User: Which surface does this nanobody cover on its target, an ANTAR domain-containing protein from Streptomyces sp. SID14478?

Target: MAALHAKAEELEKENLQLKSALVSHAVIDQALGVIIAAGHLSPAEAWDALREISMHTNIKVRLVAQSLVDWGSSGWLCAEIYTELERQLCGRRAFATGEAEGPP

Starting nanobody: DVQLQESGGGLVQAGGSLRLSCAASGSISDDYIYGWWRQAPGKEREFVARIYGESSTYLADSVKGRFTISIDSAENTLALQMNRLKPEDTAVYYCFAYDSTEYWGQGTQVTVSS

Model: It covers a mostly helical face, including the target's His25 to Asp29, Trp47 to Met55, and Val61 and Arg62, plus the loop from Asn58 to Lys60. Numbering is sequential along each chain, with no antibody scheme. However plausible they look, all structures and binding effects here are computed, not measured.

User: The first trial changes the nanobody's Ser56 to Gly and Asp99 to Ser. Ser56, in CDR2, hydrogen-bonds to the target's Asp29. Asp99, in CDR3, forms a salt bridge with the target's Lys60 and backbone hydrogen bonds with Ser54 and Val61. How would this change the interaction?

Model: It is predicted to weaken it, and no reliable pose emerges. Losing a hydroxyl and a charge may remove two anchors at once. The starting design remains the current lead.

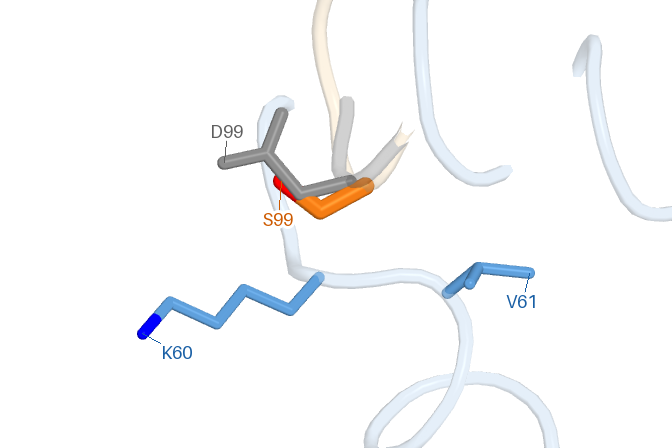
Asp99 to Ser near the target's Lys60 and Val61, with the old side chain gray, the new one orange and target residues blue. In every panel, a dashed line is a polar contact in that particular model; the text goes by what most predictions agree on, which may be fewer bonds.

User: Take Ser56 to Phe with Tyr98 to Phe. Besides Ser56's bond to Asp29, CDR3's Tyr98 touches the target's Arg51, Ser54 and Val61, and hydrogen-bonds to Ser54 and the backbone of Arg51 and Met55. Is it correct that this variant outperforms the current lead?

Model: Correct; it is predicted to bind better and becomes the current lead. Phe56 lies against the target's His25, Ala26 and Asp29, and Phe98 against Arg51, Ser54, Met55 and Val61. The nanobody's Glu102 also reaches Met55. Added nonpolar contact may outweigh the lost hydrogen bonds, though neither mutation is isolated.

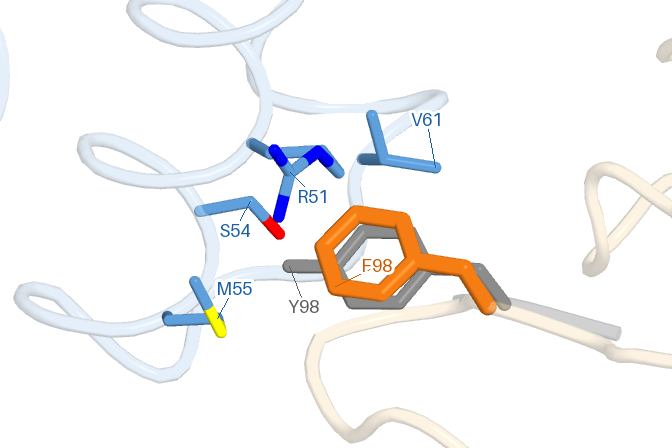
Tyr98 to Phe among the target's Arg51, Ser54, Met55 and Val61.

User: CDR2's Tyr52 rests on the target's His25 and Ile28, and Asp99 pairs with Lys60. True or false: Tyr52 to Leu with Asp99 to Ser would cost some binding.

Model: True, predicted binding is lost. Leu52 touches only Ile28. Ser99 keeps the backbone bonds but loses Lys60, which pairs with the nanobody's Asp31 instead. That exchange may not make up for the smaller side chains.

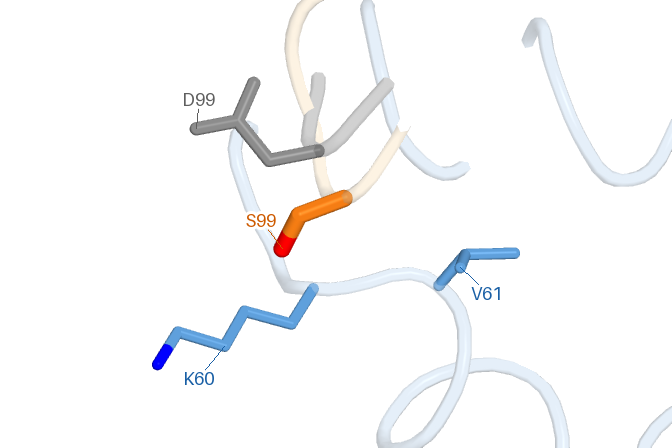
Asp99 to Ser beside the target's Lys60 and Val61.

User: Does Tyr52 to Leu with Phe98 to Tyr reduce affinity? Tyr52 covers the target's His25 and Ile28, while Phe98 contacts Arg51, Ser54, Met55 and Val61.

Model: Yes, predicted affinity falls sharply, with no dependable placement. Tyrosine fits at 98 in the starting design, so its hydroxyl alone is an unlikely explanation; the combination may disturb both patches.

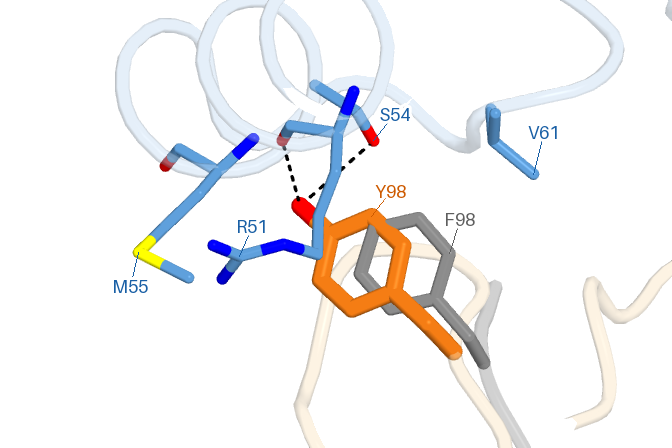
Phe98 to Tyr with the target's Arg51, Ser54, Met55 and Val61.

User: In CDR3, Ser100 touches the target's Asn58 and Lys60, while Glu102 pairs with Arg51 and touches Met55. What verdict would you give Ser100 to Thr with Glu102 to Arg?

Model: Unfavourable; modelled binding goes down and the pose shifts. Thr100 touches only Asn58, while Arg102 hydrogen-bonds to Asn58 and Met55's backbone. Reversing the charge removes the salt bridge and probably repels the target's Arg51.

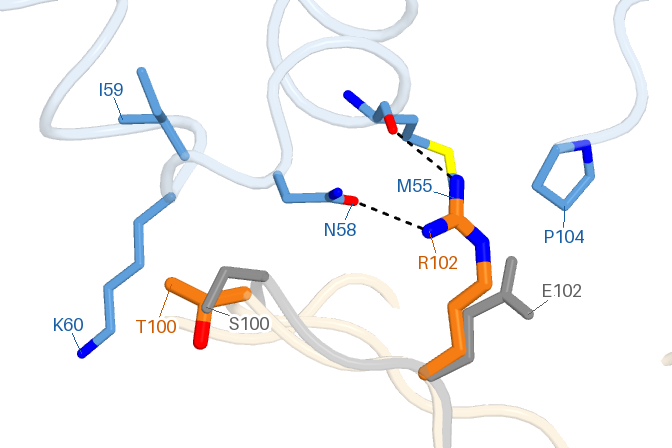
Ser100 to Thr and Glu102 to Arg near the target's Met55, Asn58, Ile59 and Lys60, with the old binder laid onto the new pose.

User: CDR1's Asp30 hydrogen-bonds to the target's His25 and, through a backbone bond, to Arg62. Asp99 pairs with Lys60. Any binding penalty from Asp30 to Gly with Asp99 to Tyr?

Model: Yes, a predicted penalty. Gly30 makes no lasting contact. Tyr99 touches and hydrogen-bonds to Lys60 and keeps the Val61 backbone bond, but the salt bridge and Ser54 bond go. Removing two acids may suit this basic patch poorly.

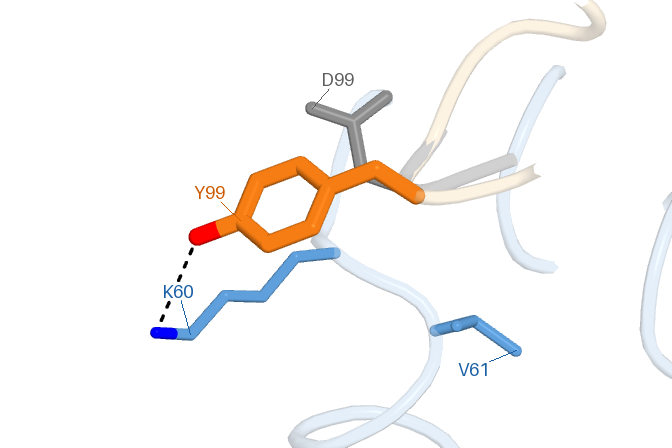
Asp99 to Tyr beside the target's Lys60 and Val61.

User: CDR1's Asp31 forms a salt bridge with the target's Arg62, and Ser100 meets Asn58 and Lys60. How would Asp31 to Gln with Ser100 to Thr change the interaction?

Model: It is expected to weaken it. Thr100 adds contact with the target's Ile59, but neutral Gln31 holds nothing steadily, making the lost charge pair the likelier cause.

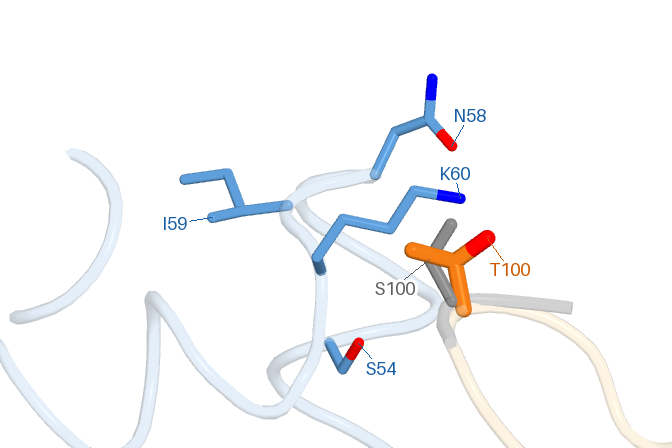
Ser100 to Thr by the target's Ser54, Asn58, Ile59 and Lys60.

User: Phe56 lies against the target's His25, Ala26 and Asp29, and Ser100 against Asn58 and Lys60. Would Phe56 to Leu with Ser100 to Trp outperform the current lead?

Model: No; predicted performance is on par, so neither is kept. Leu56 touches only Asp29, while Trp100 adds Ile59. The target's Lys60 switches partners from Asp99 to Asp31. Gains and losses may cancel.

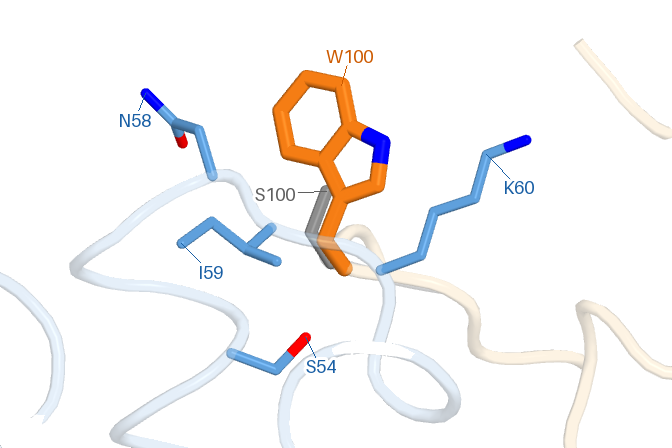
Ser100 to Trp by the target's Ser54, Asn58, Ile59 and Lys60.

User: CDR2's Ser55 has no regular target contact, while Phe98 sits by the target's Met55 and Val61. True or false: Ser55 to Tyr with Phe98 to Glu would cost binding.

Model: True, the predicted loss is large, and the pose is uncertain. A charged carboxylate probably cannot replace a ring against those nonpolar side chains, though Tyr55 may contribute too.

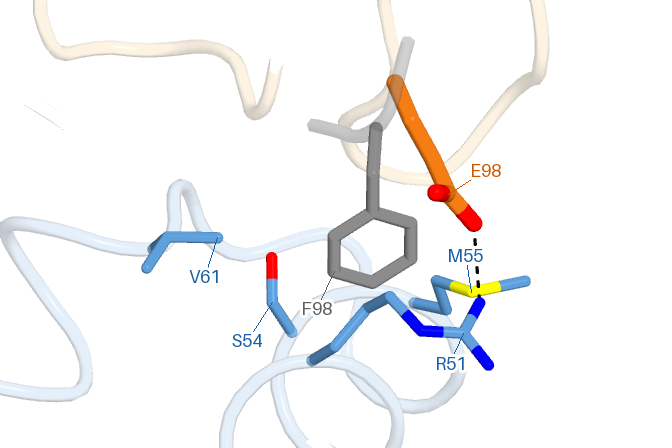
Phe98 to Glu with the target's Arg51, Ser54, Met55 and Val61.

User: Asp31 pairs with the target's Arg62, and Ser100 touches its Asn58 and Lys60. Does Asp31 to Tyr with Ser100 to Ile reduce affinity?

Model: Yes, predicted affinity drops greatly, without a trustworthy pose. Tyrosine cannot form the salt bridge, and branched isoleucine may fit the loop awkwardly. Size alone seems unlikely to matter at 100, since the Trp100 variant holds level.

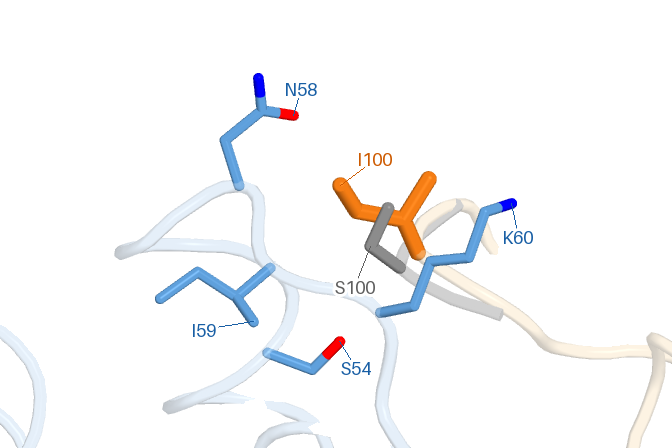
Ser100 to Ile by the target's Ser54, Asn58, Ile59 and Lys60.

User: What is your verdict on Tyr52 to Leu with Gly53 to Asp? Tyr52 rests on the target's His25 and Ile28, and neighbouring Gly53 only grazes His25.

Model: Neutral; computed binding is flat, and the current lead stands. Leu52 touches the target's Ile28 and Trp47, while Asp53 touches Ala26 and forms a salt bridge with Arg62. That new pair may offset the missing ring.

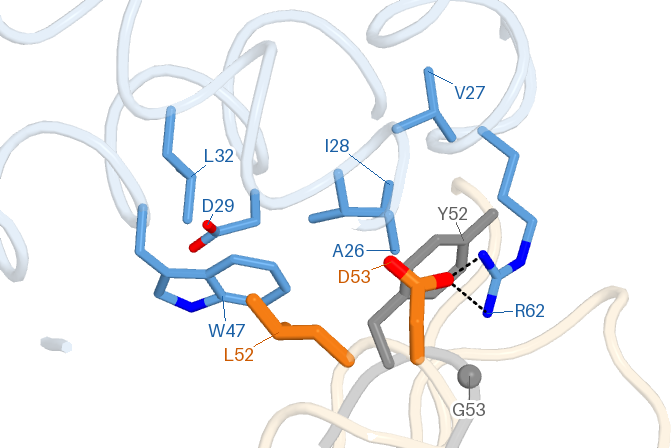
Tyr52 to Leu and Gly53 to Asp near the target's Ala26, Ile28, Trp47 and Arg62.

User: Any penalty from Asp31 to Tyr with Tyr52 to Gly? The old residues hold the target's Arg62 and its His25 and Ile28, respectively.

Model: Yes, the prediction shows a penalty. Tyr31 leans against Arg62 with no charge pairing, and Gly52 hardly reaches His25. Losing the salt bridge and uncovering Ile28 could both contribute.

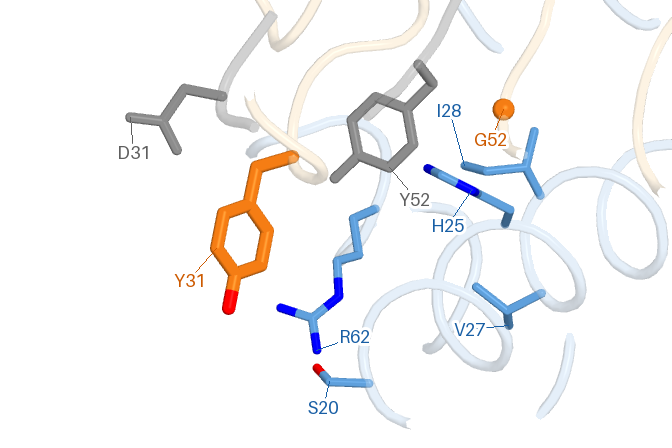
Tyr52 to Gly and Asp31 to Tyr near the target's His25, Ile28 and Arg62.

User: Asp99 pairs with the target's Lys60, and Ser100 touches Asn58 and Lys60. How would Asp99 to Thr with Ser100 to Thr change the interaction?

Model: It likely wouldn't, as modelled, so neither is kept. Thr99 retains the backbone bonds and Thr100 adds Ile59, while the nanobody's Glu102 loses Met55. Asp31 picks up Lys60, which may help make Asp99's charge dispensable here.

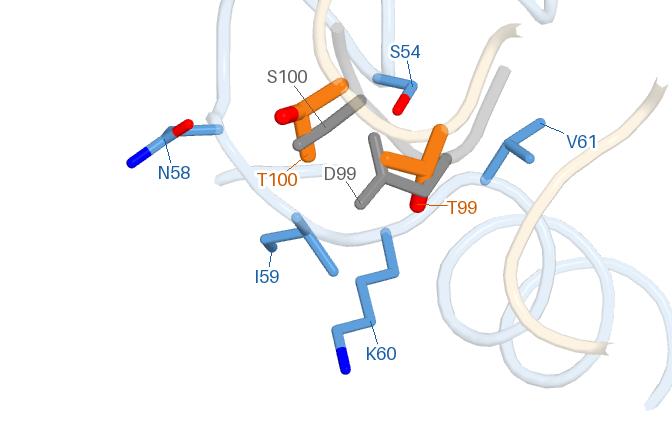
Asp99 to Thr and Ser100 to Thr along the target's Ser54, Asn58, Ile59, Lys60 and Val61.

User: Tyr52 covers the target's His25 and Ile28, and Phe56 its His25, Ala26 and Asp29. Is it correct that Tyr52 to Asn with Phe56 to Trp outperforms the current lead?

Model: Incorrect; the two are predicted to be about equal, and the current lead stays. Asn52 keeps Ile28 and hydrogen-bonds to the target's Arg62. Trp56 touches His25 and Ala26 and bonds to His25's backbone. New polar contacts plausibly compensate for lost packing.

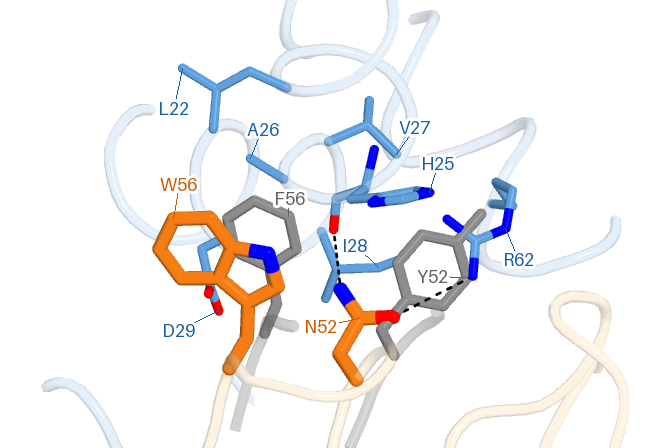
Tyr52 to Asn and Phe56 to Trp near the target's His25, Ala26, Ile28, Asp29 and Arg62.

User: Phe56 spans the target's His25, Ala26 and Asp29, and Asp99 pairs with Lys60. True or false: Phe56 to Ile with Asp99 to Asn would cost binding.

Model: True, modelled binding declines. Ile56 reaches only His25, and Asn99 keeps the backbone bonds but loses Lys60. No replacement salt bridge appears, which may leave both losses uncompensated.

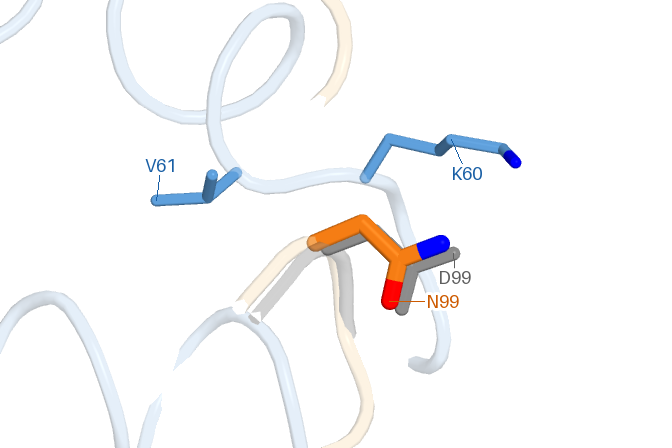
Asp99 to Asn beside the target's Lys60 and Val61.

User: Does Phe98 to Asp with Ser100 to Trp reduce affinity? Phe98 contacts the target's Arg51, Ser54, Met55 and Val61, and Ser100 its Asn58 and Lys60.

Model: Yes, it greatly reduces predicted affinity, and the placement is unreliable. Trp100 is tolerated alongside Leu56, so suspicion falls on Asp98, a short, charged side chain replacing a hydrophobic ring.

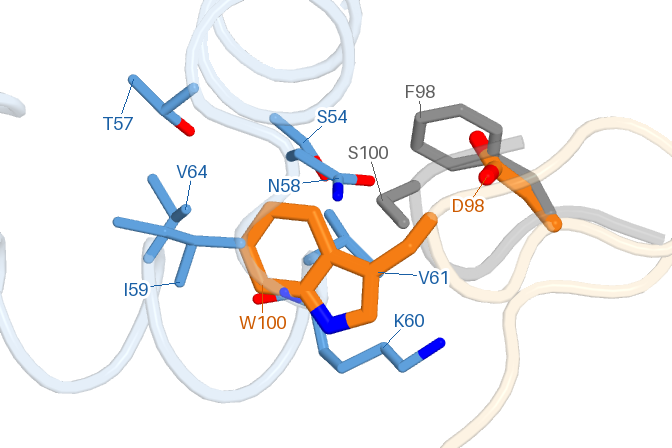
Phe98 to Asp and Ser100 to Trp near the target's Ser54, Asn58, Ile59, Lys60 and Val61, with the variant laid onto the earlier design's pose.

User: CDR2's Arg50 lies against the target's Trp47, and Phe98 against Arg51, Ser54, Met55 and Val61. What verdict would you give Arg50 to Trp with Phe98 to Tyr?

Model: Strongly unfavourable in the prediction, with no settled pose. A rigid indole may crowd Trp47 where flexible arginine fits. Both returns to Tyr98 fare badly, but each carries a second mutation, so the blame stays uncertain.

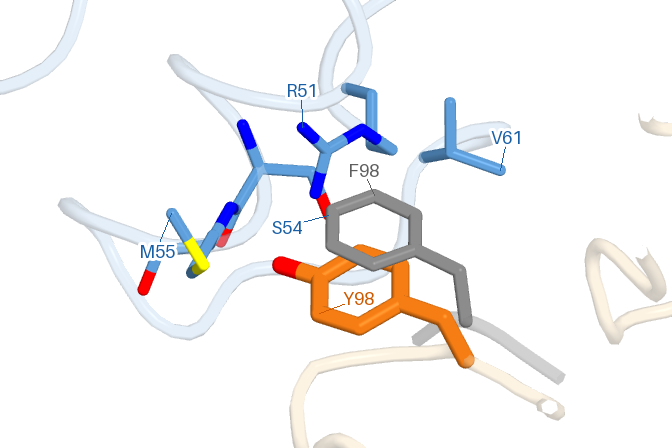
Phe98 to Tyr among the target's Arg51, Ser54, Met55 and Val61.

User: Neither the nanobody's Ser29, in CDR1, nor its Thr101, in CDR3, steadily touches the target. Any binding penalty from Ser29 to Asp with Thr101 to Arg?

Model: None; it's a predicted bonus, and this becomes the current lead. Neither new side chain makes lasting contact either, so the contacts don't explain the gain. An indirect effect on loop shape or charge is possible.

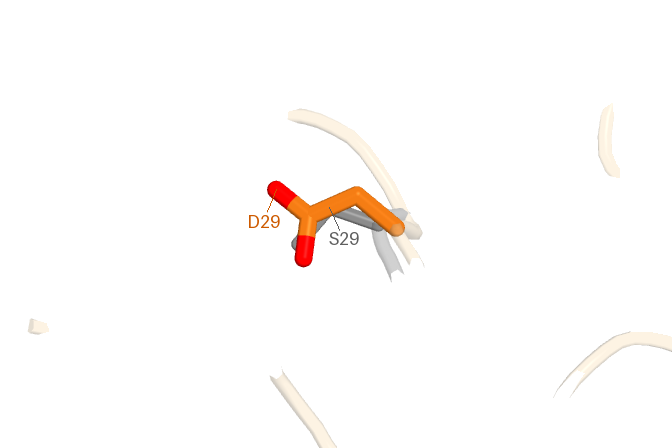
Ser29 to Asp on the nanobody, with no target residue close enough to draw.

User: In this current lead, Phe56 touches the target's His25 and Ala26, and Ser100 only Asn58. How would Phe56 to Ser with Ser100 to Tyr change the interaction?

Model: It is predicted to strengthen it, and both mutations are kept. Ser56 regains its hydrogen bond to the target's Asp29. Tyr100 spreads across Ser54, Asn58, Ile59 and Lys60, although Asp99 loses its salt bridge. Broader coverage of the loop may help, but the two mutations share the credit.

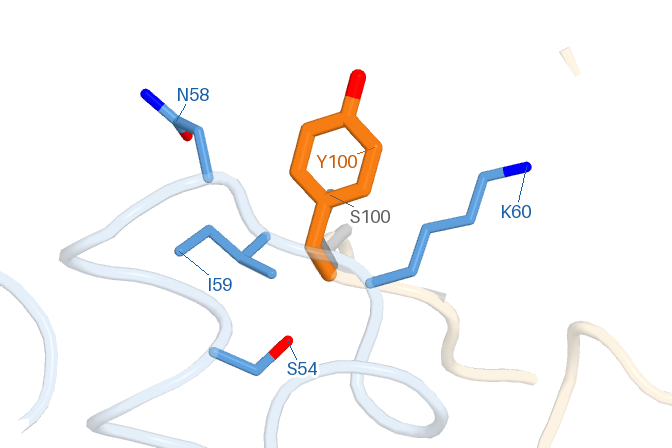
Ser100 to Tyr against the target's Ser54, Asn58, Ile59 and Lys60.

User: Which design comes out best overall?

Model: That last variant, which has a confidently modelled interface and is predicted to bind far better than the start. It carries Ser29 to Asp, Tyr98 to Phe, Ser100 to Tyr and Thr101 to Arg, with position 56 back at serine.

Final nanobody: DVQLQESGGGLVQAGGSLRLSCAASGSIDDDYIYGWWRQAPGKEREFVARIYGESSTYLADSVKGRFTISIDSAENTLALQMNRLKPEDTAVYYCFAFDYREYWGQGTQVTVSS

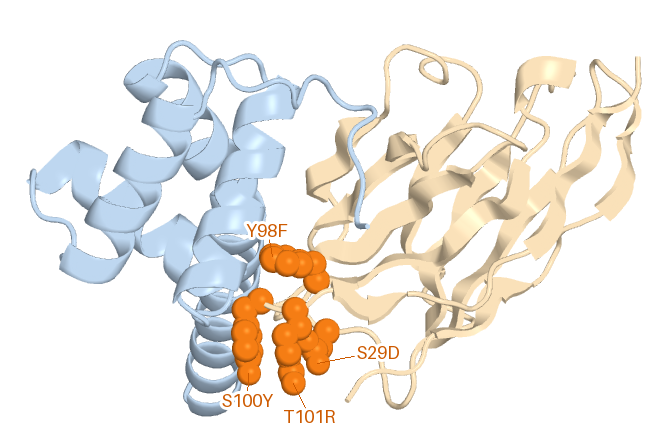
The whole final complex, with the target pale blue, the nanobody pale orange and side chains that differ from the start as orange spheres.

User: What does this target want from a binder?

Model: The predictions favor a hydrophobic centre bordered by acids, though paired mutations leave individual roles inferred. The nanobody's Phe98 covers the target's Met55 and Val61, its Ile33, never varied, meets Ile28, Trp47 and Val61, and its Arg50 rests on Trp47. Tyr52 covers His25 and Ile28; smaller replacements hold level only where a new bond to Arg62 appears.

Around this centre, the favored design uses Asp31 for the target's Lys60 and Arg62, Glu102 for Arg51, and a Tyr100 ring across the Asn58 to Lys60 loop. Position 99 supplies backbone hydrogen bonds, and its charge is sometimes dispensable. Position 56 accepts either a small hydrogen-bond donor or a ring. Asp29 and Arg101 on the nanobody are favored together, for unclear reasons.

The predictions argue against an acid at 98, removing the charge at 31, reversing it at 102, glycine at 52, and possibly tryptophan at 50.